# A Minibinder at the Surface of a RES Domain Protein

Our target was a RES domain-containing protein from Corallococcus, and the sequence shown may be just one domain of it.

The site spanned several strands and their neighboring loops, where aromatic side chains lay among small polar and charged ones. Against it stood a 65-residue helical minibinder. Every structure and every effect on binding described here was computed, and nothing was measured.

Target sequence: MRFYQLQRPAPSTPRHWNGSLSAEHAWSLPGVECPTCHETWSGQFALPSVDLSSLSERDLLVEPRVETHAEYARLASHVQPFLPAGLSPEPGMQFGPLRGTARGAFGPLSTRYGWEVLVTQEALRHLQTVGIRGLVPVRAELQGLDAGVVLYELEPPLRGLLHRDDVLTGPRCPTCGWYEVRIAPEPSLDGDALPHDVDIFRPENGTTFTFANERFVEAIEALGPSDVMFREAGVVPESRTGSIH

Starting binder sequence: MYTEEELEKIVKKIIFYIRHGGEDVKRQYRMYLLDNPDLAKELIEYLEEKGLDDYKEEIEELIDE

Structure prediction before any mutation:
């Protein structure tokens, strides 16, 4: 089974589509200024399927901003009950649908960043029909789309790991969780942690990257061109028995 | 063409995350702007018009070689 990183095509690659977005997720926790490690930071991690509309303080969870650790922690404690089991809030975590404006035409699959995956409604139906696993679609709330056009953001499940040689991490701050991290731009996957239950995922140690297996890629390509590059990812370790390098 | 409201939202997001989002996030915002030179130009022109010189410098440095 081959795996692929989803990327934007190189700037020189001709595009088939001209769609563009000005949109943000409905809610976000603030970033934090930490009194222990003295870092000011905000993560980039979205859970579009988490609906905070019933949270009384939801209006404090708008636009990116930095707060004191005390205020961050207070807000995070109110968000915690809405999160999936086993997932803790983090500074800058985002929730709810993309909201904003769109222009132009979108292909079956689109991305602005490695963590953002958008599909047309028709592409979503096709992926569901062929039995693609790990689909968590959230309808984007966008003004300016052509009549009848609907986009969904896919929330890739947390699965798998980037290979450790491609991820350099420092220790985590015990107060805010900050850590220095460097990730190779085109990382390999840990072959011992490959997911077998989903066809699209984001690695637990690299949530700004989206990977898909061959099933997902073939299903999307059957719908015609998208302006998304599928870079075949290295898998380390790969089976050494019977392999030739 | 982006509206002024769109440009304001885009630039606030980009500035916030290039300052606070870490190296990988910053690199991906850089690649996004390099892939969208008309947007980058409109952002810089908007920031000049609003007199937001610090933001303009940060965007220019982000996409500069």
């Amino acid at each position: 089974m081959r795996f692929y990183q989803l990327q934007r095509p190189a700037p020189s690659t001709p595009r088939h589509w001209n769609g563009s977005l000005s949109a943000e997720h409905a809610w976000s926790l603030p970033g934090v200024e930490c009194p222990t490690c003295h870092e000011t930071w905000s993560g980039q991690f979205a859970l579009p399927s988490v609906d905070l509309s019933s949270l009384s303080e939801r209006d404090l969870l708008v636009e990116p901003r930095v707060e004191t650790h005390a205020e961050y922690a207070r807000l995070a404690s109110h968000v915690q009950p809405f999160l999936p089991a086993g997932l803790s809030p983090e500074p800058g975590m985002q929730f709810g649908p993309l909201r904003g404006t769109a222009r132009g035409a979108f292909g079956p699959l689109s991305t602005r960043y490695g963590w953002e995956v958008l599909v047309t409604q028709e592409a979503l139906r096709h992926l569901q029909t062929v039995g693609i696993r790990g689909l968590v679609p959230v309808r984007a709330e966008l003004q300016g789309l052509d009549a009848g056009v609907v986009l969904y953001e896919l929330e890739p499940p947390l699965r798998g790991l980037l290979h450790r040689d491609d991820v350099l991490t420092g220790p985590r701050c015990p107060t805010c969780g900050w850590y220095e991290v460097r990730i190779a731009p085109e990382p390999s996957l840990d072959g011992d942690a490959l997911p077998h239950d989903v066809d699209i995922f984001r690695p637990e140690n690299g949530t700004t990257f989206t990977f898909a297996n061959e099933r997902f890629v073939e299903a999307i390509e059957a719908l015609g061109p998208s302006d998304v590059m599928f870079r075949e990812a290295g898998v380390v370790p790969e089976s050494r028995t019977g392999s030739i390098h | 063409m982006y509206t002024e409201e769109e440009l304001e939202k885009i630039v606030k997001k980009i500035i916030f995350y290039i300052r606070h989002g870490g190296e990988d996030v910053k690199r991906q915002y850089r690649m996004y702007l390099l892939d969208n030179p008309d947007l980058a130009k409109e952002l810089i022109e908007y920031l000049e018009e609003k007199g937001l010189d610090d933001y303009k410098e940060e965007i220019e440095e982000l996409i500069d070689e």

The binder's first helix ran past the target's Ser22 and Glu24 toward Ser42 and Val66. Its second helix lay along the target's Tyr113, Trp115 and Thr208 and reached Arg8. A script chose the changes, and each mutant was made from the best design so far and compared with it.

## Around the target's Arg112 and Pro185

We began with p.Tyr32Leu, in the binder's second helix, where the tyrosine rested against the target's Arg112 and Tyr113. Predicted affinity decreased sharply. Leucine still reached Tyr113 but not Arg112, and farther away the binder's Glu6 and Ile10 no longer leaned on the target's Ser22. A broad aromatic ring probably bridged the arginine and tyrosine in a way that a shorter, branched side chain could not.

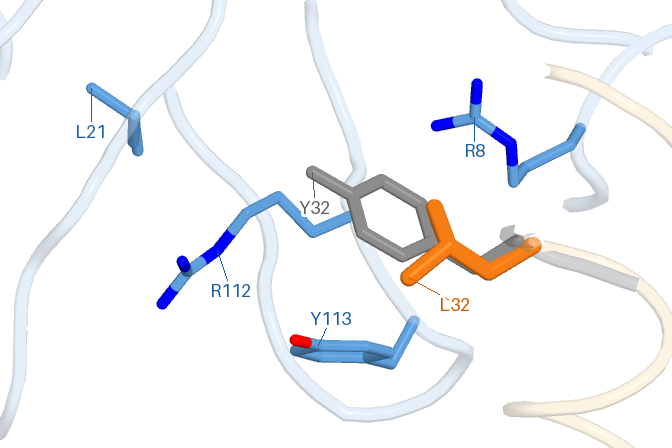
The p.Tyr32Leu change near Arg112 and Tyr113, with the old side chain in gray, the new one in orange and target residues in blue. Only one of the repeated predictions is pictured each time, with dashes for its possible hydrogen bonds; the text counts only contacts that most of the models share.

In the first helix, p.Lys13Arg replaced a lysine that lay against the target's Glu24, formed a salt bridge with it and sat near the like charge of Arg112. Predicted binding was essentially unchanged, and lysine stayed. Arginine touched Glu24 without the salt bridge and remained close to Arg112, which suggested that this particular bridge contributed little.

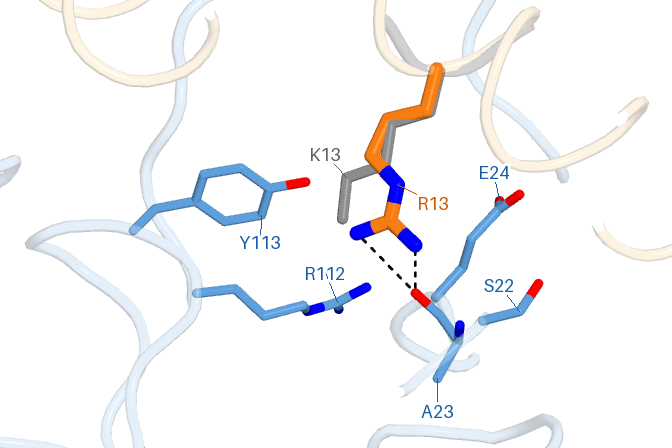
The p.Lys13Arg change beside the target's Glu24, Arg112 and Tyr113.

The next mutant, p.Arg27Gln, altered a second-helix residue that leaned on the target's Pro185. It was a poorer predicted binder. Glutamine found no lasting contact with the target. The binder's Asp24 also lost touch with the target's Phe209, and its Gln28 lost a hydrogen bond to the backbone of Thr208. Arginine's long reach may have steadied this whole end of the helix.

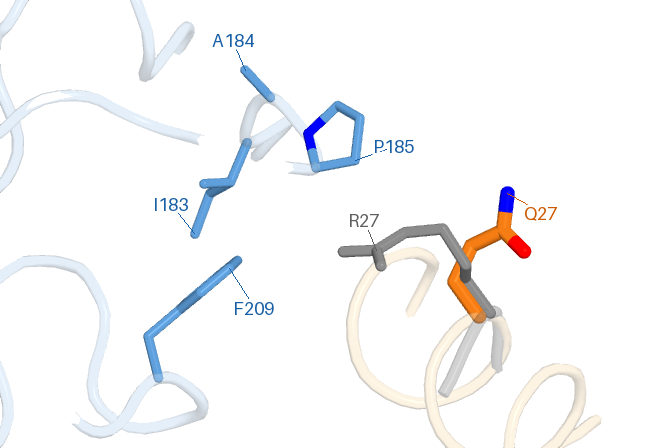
The p.Arg27Gln change near the target's Pro185 and Phe209.

## Between the target's Val66 and Trp115

Still working from the starting design, we came to p.Phe16Met. This first-helix phenylalanine nestled among the target's Ser42, Pro64, Arg65 and Val66. The result was a large predicted loss. Methionine retained Ser42 and Arg65 but missed Pro64 and Val66. The binder's His20 gained a hydrogen bond to the target's Thr40 backbone while losing Val66, and Ile10 came away from the target's Ser22. A slender, flexible chain seemed unable to cover the surface that the ring had filled.

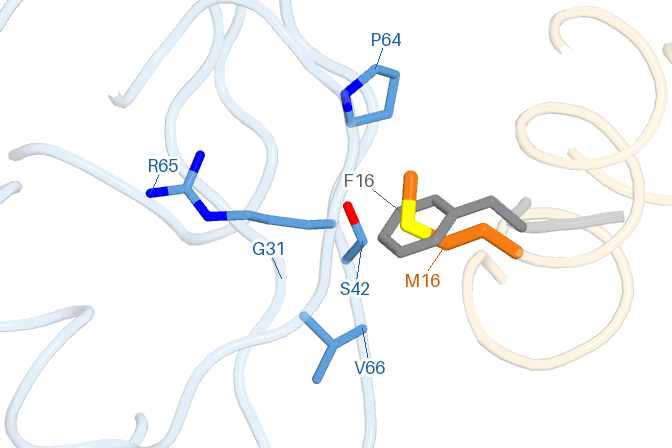
The p.Phe16Met change among the target's Ser42, Pro64, Arg65 and Val66.

With p.Gln28Met, the residue in question was a second-helix glutamine that touched the target's Trp115 and hydrogen-bonded to the backbone of Gly114 and Thr208. The change was predicted to diminish binding greatly. Methionine kept the Trp115 contact but had no amide to make those bonds. The binder's Asp24 and Val25 lost their contacts with the target's Phe209 and Trp115, respectively, although Lys13 picked up Tyr113. The likely lesson was that similar size cannot substitute for polar groups that satisfy the target's backbone.

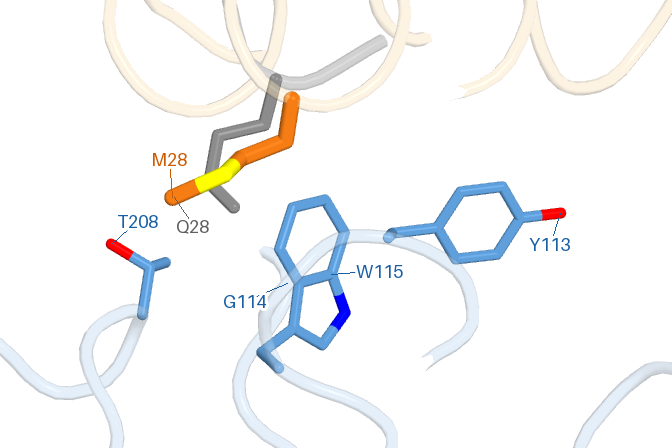
The p.Gln28Met change beside the target's Gly114, Trp115 and Thr208.

About a turn earlier in that helix, p.Val25Gln replaced a valine lying against the target's Gln44 and Trp115. Predicted affinity held steady, so valine remained. Glutamine still touched Trp115 and made a hydrogen bond to Gln44, while the binder's Lys13 made one to the target's Tyr113. A new hydrogen bond may only repay the cost of pulling polar groups out of water.

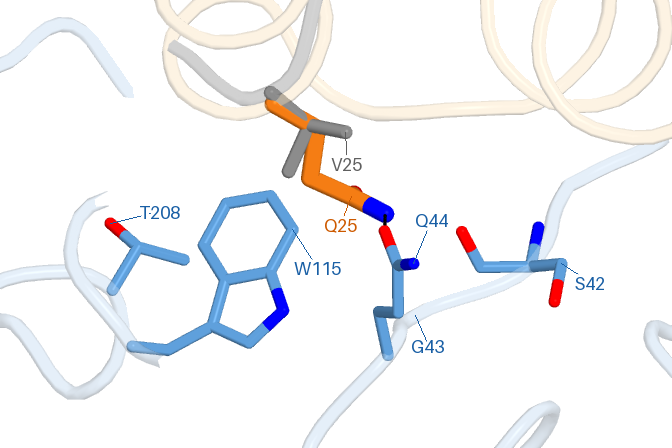
The p.Val25Gln change near the target's Gln44 and Trp115.

Back in the first helix came p.His20Tyr. The histidine touched the target's Thr40, Trp41 and Val66, and its backbone hydrogen-bonded to that of Ser42. This change was predicted to boost binding, and the mutant became the best design so far. Tyrosine had exactly the same partners, so the contacts alone did not explain the gain. Perhaps its larger ring covered that partly hydrophobic patch more fully.

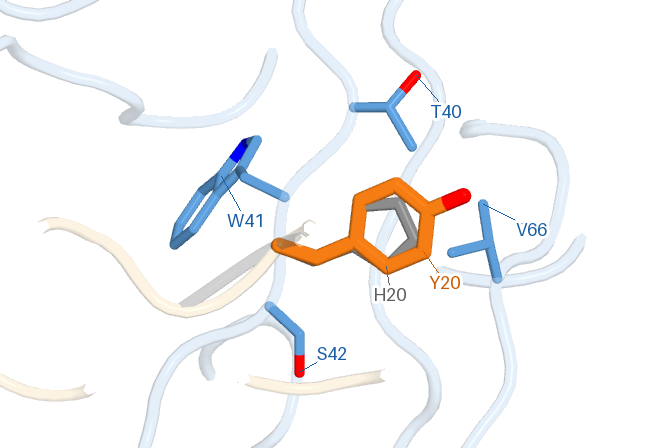
The p.His20Tyr change against the target's Thr40, Trp41, Ser42 and Val66.

## The target's Arg8 loop and Gln44

With Tyr20 in place, p.Asp35Pro addressed the far end of the second helix. There the aspartate lay against the target's Arg8 and formed salt bridges with Arg8 and Arg15. Predicted affinity decreased. Proline touched the target's Pro11 instead and engaged neither arginine. Losing a polar partner for this positive patch probably mattered, and proline, which lacks a backbone NH, may also have strained the helix.

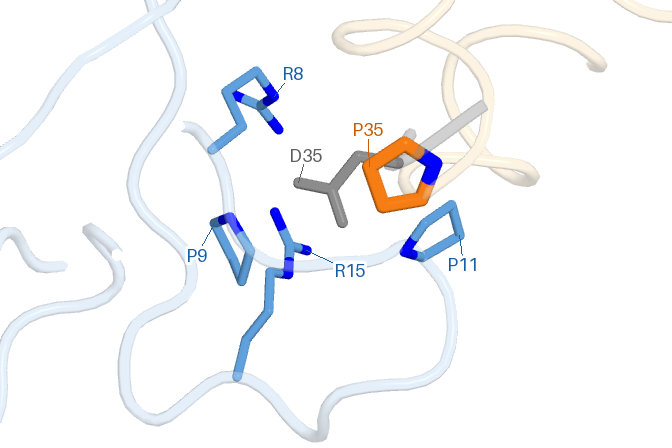
The p.Asp35Pro change near the target's Arg8, Pro11 and Arg15.

We then returned to the binder's Val25, still against the target's Gln44 and Trp115, for p.Val25Trp. This mutant was a far poorer predicted binder. Tryptophan touched the same neighbors, but contacts vanished elsewhere: between the binder's Ile10 and the target's Ser22, between Asp24 and the target's Phe209, and the hydrogen bond from Tyr17 to the target's Gln94. Since glutamine had been tolerated here, bulk was the likely trouble, with the indole nudging both helices out of place.

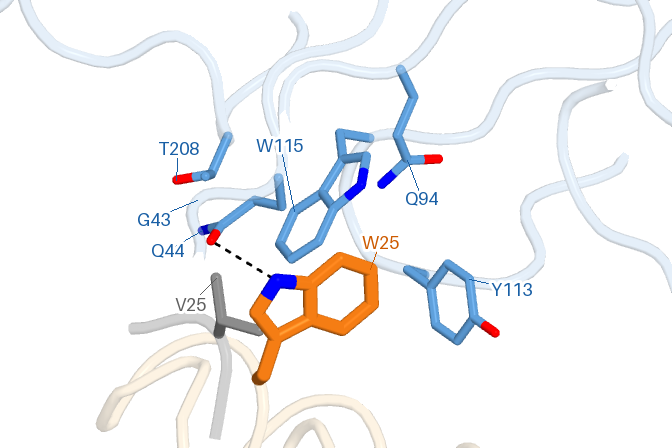
The p.Val25Trp change among the target's Gln44, Gln94 and Trp115.

In the loop just beyond the second helix, p.Asn36Glu replaced an asparagine that only grazed the target's Arg8. Here there was a predicted gain, and Glu36 joined Tyr20 in the best design so far. Glutamate formed a salt bridge with Arg8. Its extra length and negative charge plausibly suited an arginine that the neutral amide had hardly engaged.

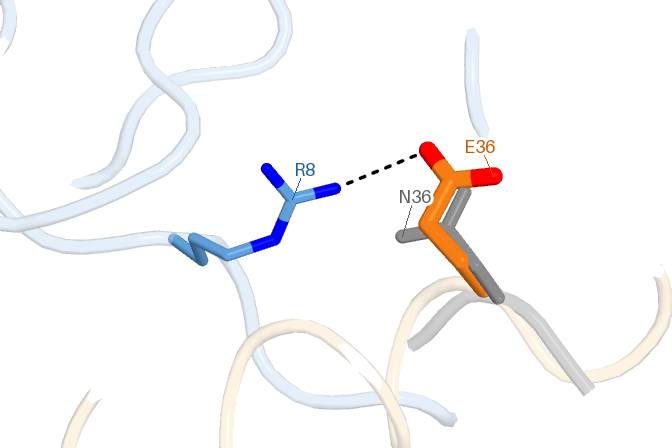
The p.Asn36Glu change beside the target's Arg8.

## The target's Ser22 strand and its neighbors

Near the binder's N-terminus, p.Tyr2Phe removed the hydroxyl from a loop tyrosine that, in this design, merely brushed the target's Ser20 and Arg103. Predicted affinity increased, and this change too was carried forward. Phenylalanine settled against Ser20, Leu21, Ser22 and Arg103.

The binder's Glu6 gave up its salt bridge to Arg103, but gained a backbone hydrogen bond with Ser22 and closer contact with the target's Thr101. Lys13 bonded to the target's Tyr113, while Val25 left Gln44. Without a hydroxyl to keep solvated, the ring could perhaps lie closer to the strand.

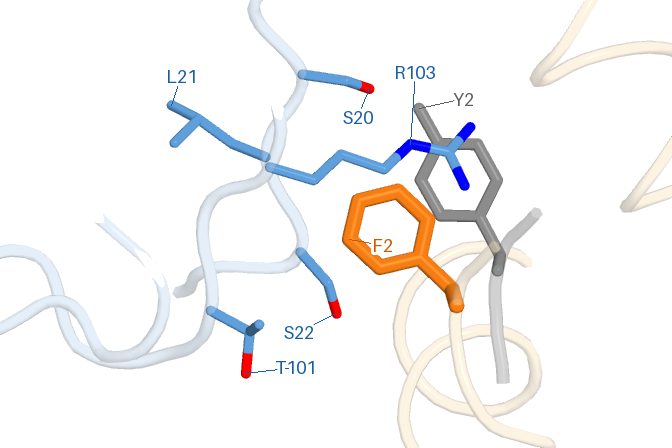
The p.Tyr2Phe change near the target's Ser20, Leu21, Ser22 and Arg103.

On this new background, p.Asp35Ser revisited the aspartate that touched the target's Arg8 and paired with the charges of Arg8 and Arg15. Predicted binding hardly moved, and aspartate was retained. Serine touched Arg8 and hydrogen-bonded to it. The binder's Val25 and Tyr29 picked up the target's Gln44, and Lys13 lost its bond to Tyr113. Unlike proline, serine kept a polar link and a normal backbone, which apparently sufficed, at least with Glu36 now supplying negative charge next door.

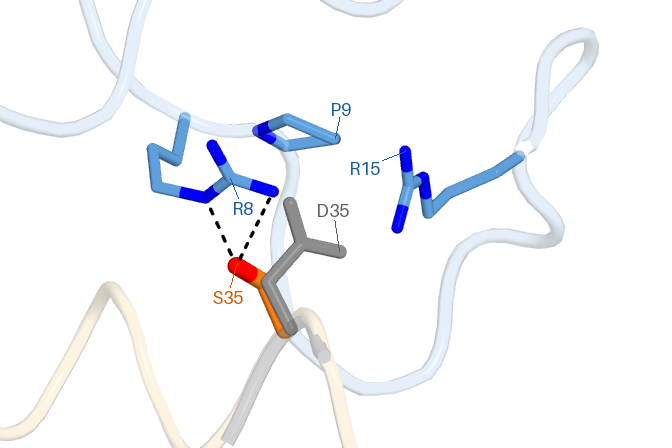
The p.Asp35Ser change near the target's Arg8 and Arg15.

## From the target's Tyr113 to Arg103

The change p.Tyr29Trp enlarged a second-helix ring that rested on the target's Tyr113 and Trp115. There was no clear predicted gain or loss, so tyrosine stayed. Tryptophan kept Tyr113 but lost Trp115. Its wider face may have made up for the missing partner.

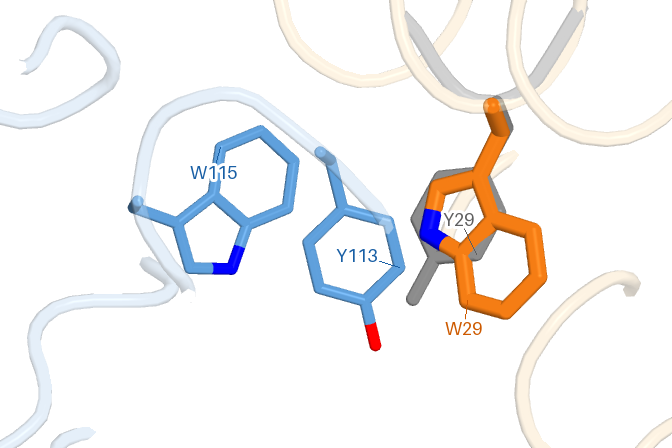
The p.Tyr29Trp change beside the target's Tyr113 and Trp115.

Next was p.Lys9Tyr, at a first-helix position with only glancing contact to the target's Ser22 and Glu24. Predicted affinity decreased steeply. Tyrosine was just as loosely engaged. The binder's Lys13 and Glu36 lost hydrogen bonds to the target's Tyr113 and Ser20, respectively, while Val25 regained Gln44. The local contacts did not account for so large an effect, although losing a positive charge near Glu24 might have contributed.

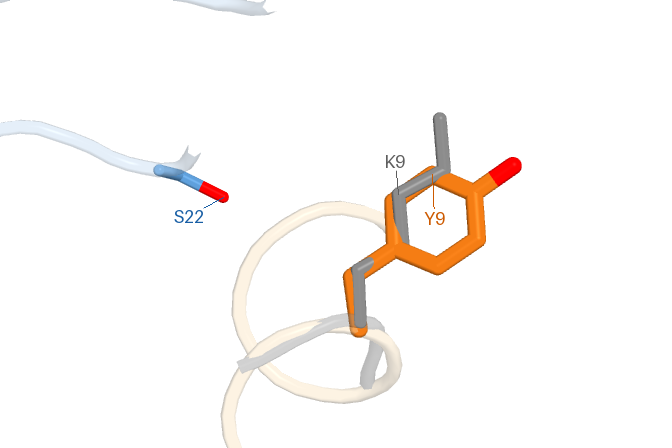
The p.Lys9Tyr change near the target's Ser22.

Then p.Lys13Arg came up again, now with the lysine hydrogen-bonded to the target's Tyr113 and still near Arg112. As before, the mutant was a comparable predicted binder and was not adopted. Arginine traded the Tyr113 bond for contact and a salt bridge with the target's Glu24, while remaining close to Arg112. The two arrangements seemed to be worth about the same.

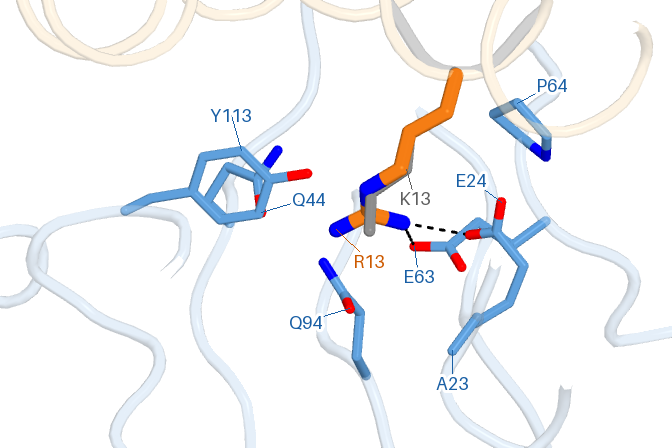
The p.Lys13Arg change near the target's Glu24 and Tyr113.

In the same helix, p.Ile10Met replaced an isoleucine that sat against the target's Ser22. Predicted affinity stayed level, and isoleucine was kept. Methionine preserved that contact, and the binder's Phe2 additionally reached the target's Thr101. Either nonpolar side chain appeared adequate to cover the small serine.

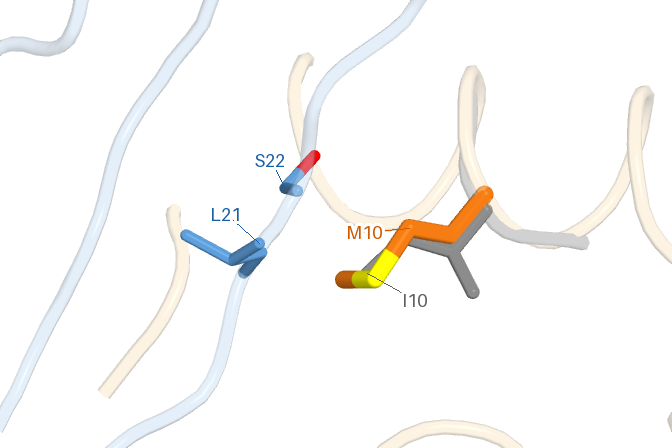
The p.Ile10Met change beside the target's Leu21 and Ser22.

With p.Phe2Leu we were back at the ring lying across the target's Ser20, Leu21, Ser22 and Arg103. The change was predicted to diminish binding. Leucine only skimmed Arg103. The binder's Glu6 lost its backbone bond with Ser22 and its close fit against Thr101, and Ile10 left Ser22. Taken together with tyrosine, this suggested that the position needed a flat ring with a nonpolar tip, and that hydrophobicity alone was not enough.

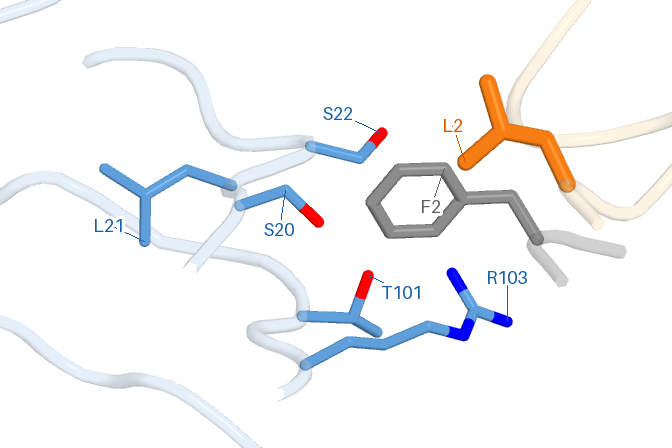
The p.Phe2Leu change near the target's Ser20, Leu21, Ser22 and Arg103.

## What the target asked of a binder

The best design overall carried p.Tyr2Phe, p.His20Tyr and p.Asn36Glu. It was a far better predicted binder than the starting design, and its interface was modelled with confidence.

Final binder sequence: MFTEEELEKIVKKIIFYIRYGGEDVKRQYRMYLLDEPDLAKELIEYLEEKGLDDYKEEIEELIDE

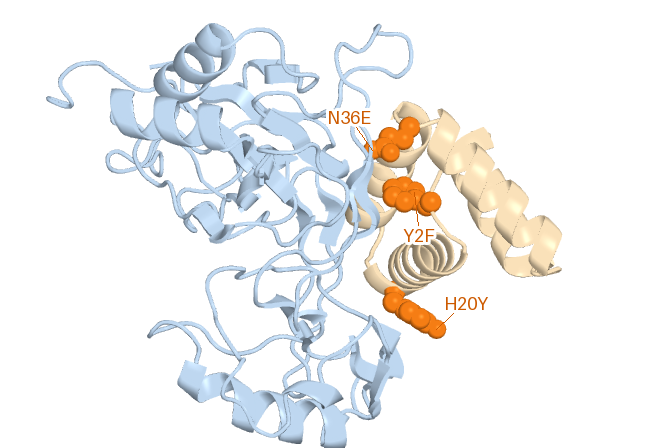
The whole final complex, with the target in pale blue, the binder in pale orange and side chains that differ from the start as orange spheres.

The predictions favored aromatic rings at the main anchors. On the binder, these were Phe2 across the target's Ser20 to Ser22, Phe16 against Pro64 and Val66, Tyr20 over Thr40 and Trp41, and Tyr32 against Arg112 and Tyr113. They also favored the binder's Gln28 amide facing the backbone of the target's Gly114 and Thr208, a long Arg27 reaching Pro185, and an acidic Glu36 beside Arg8.

Other binder positions left some freedom: isoleucine or methionine at 10, lysine or arginine at 13, valine or glutamine at 25, tyrosine or tryptophan at 29, and aspartate or serine at 35 when Glu36 was present.

The predictions argued against swapping anchor rings for leucine or methionine, removing the amide at 28, shortening Arg27 to glutamine, crowding position 25 with tryptophan, or putting proline at 35. They also favored keeping Lys9 over tyrosine, even though that position scarcely met the target.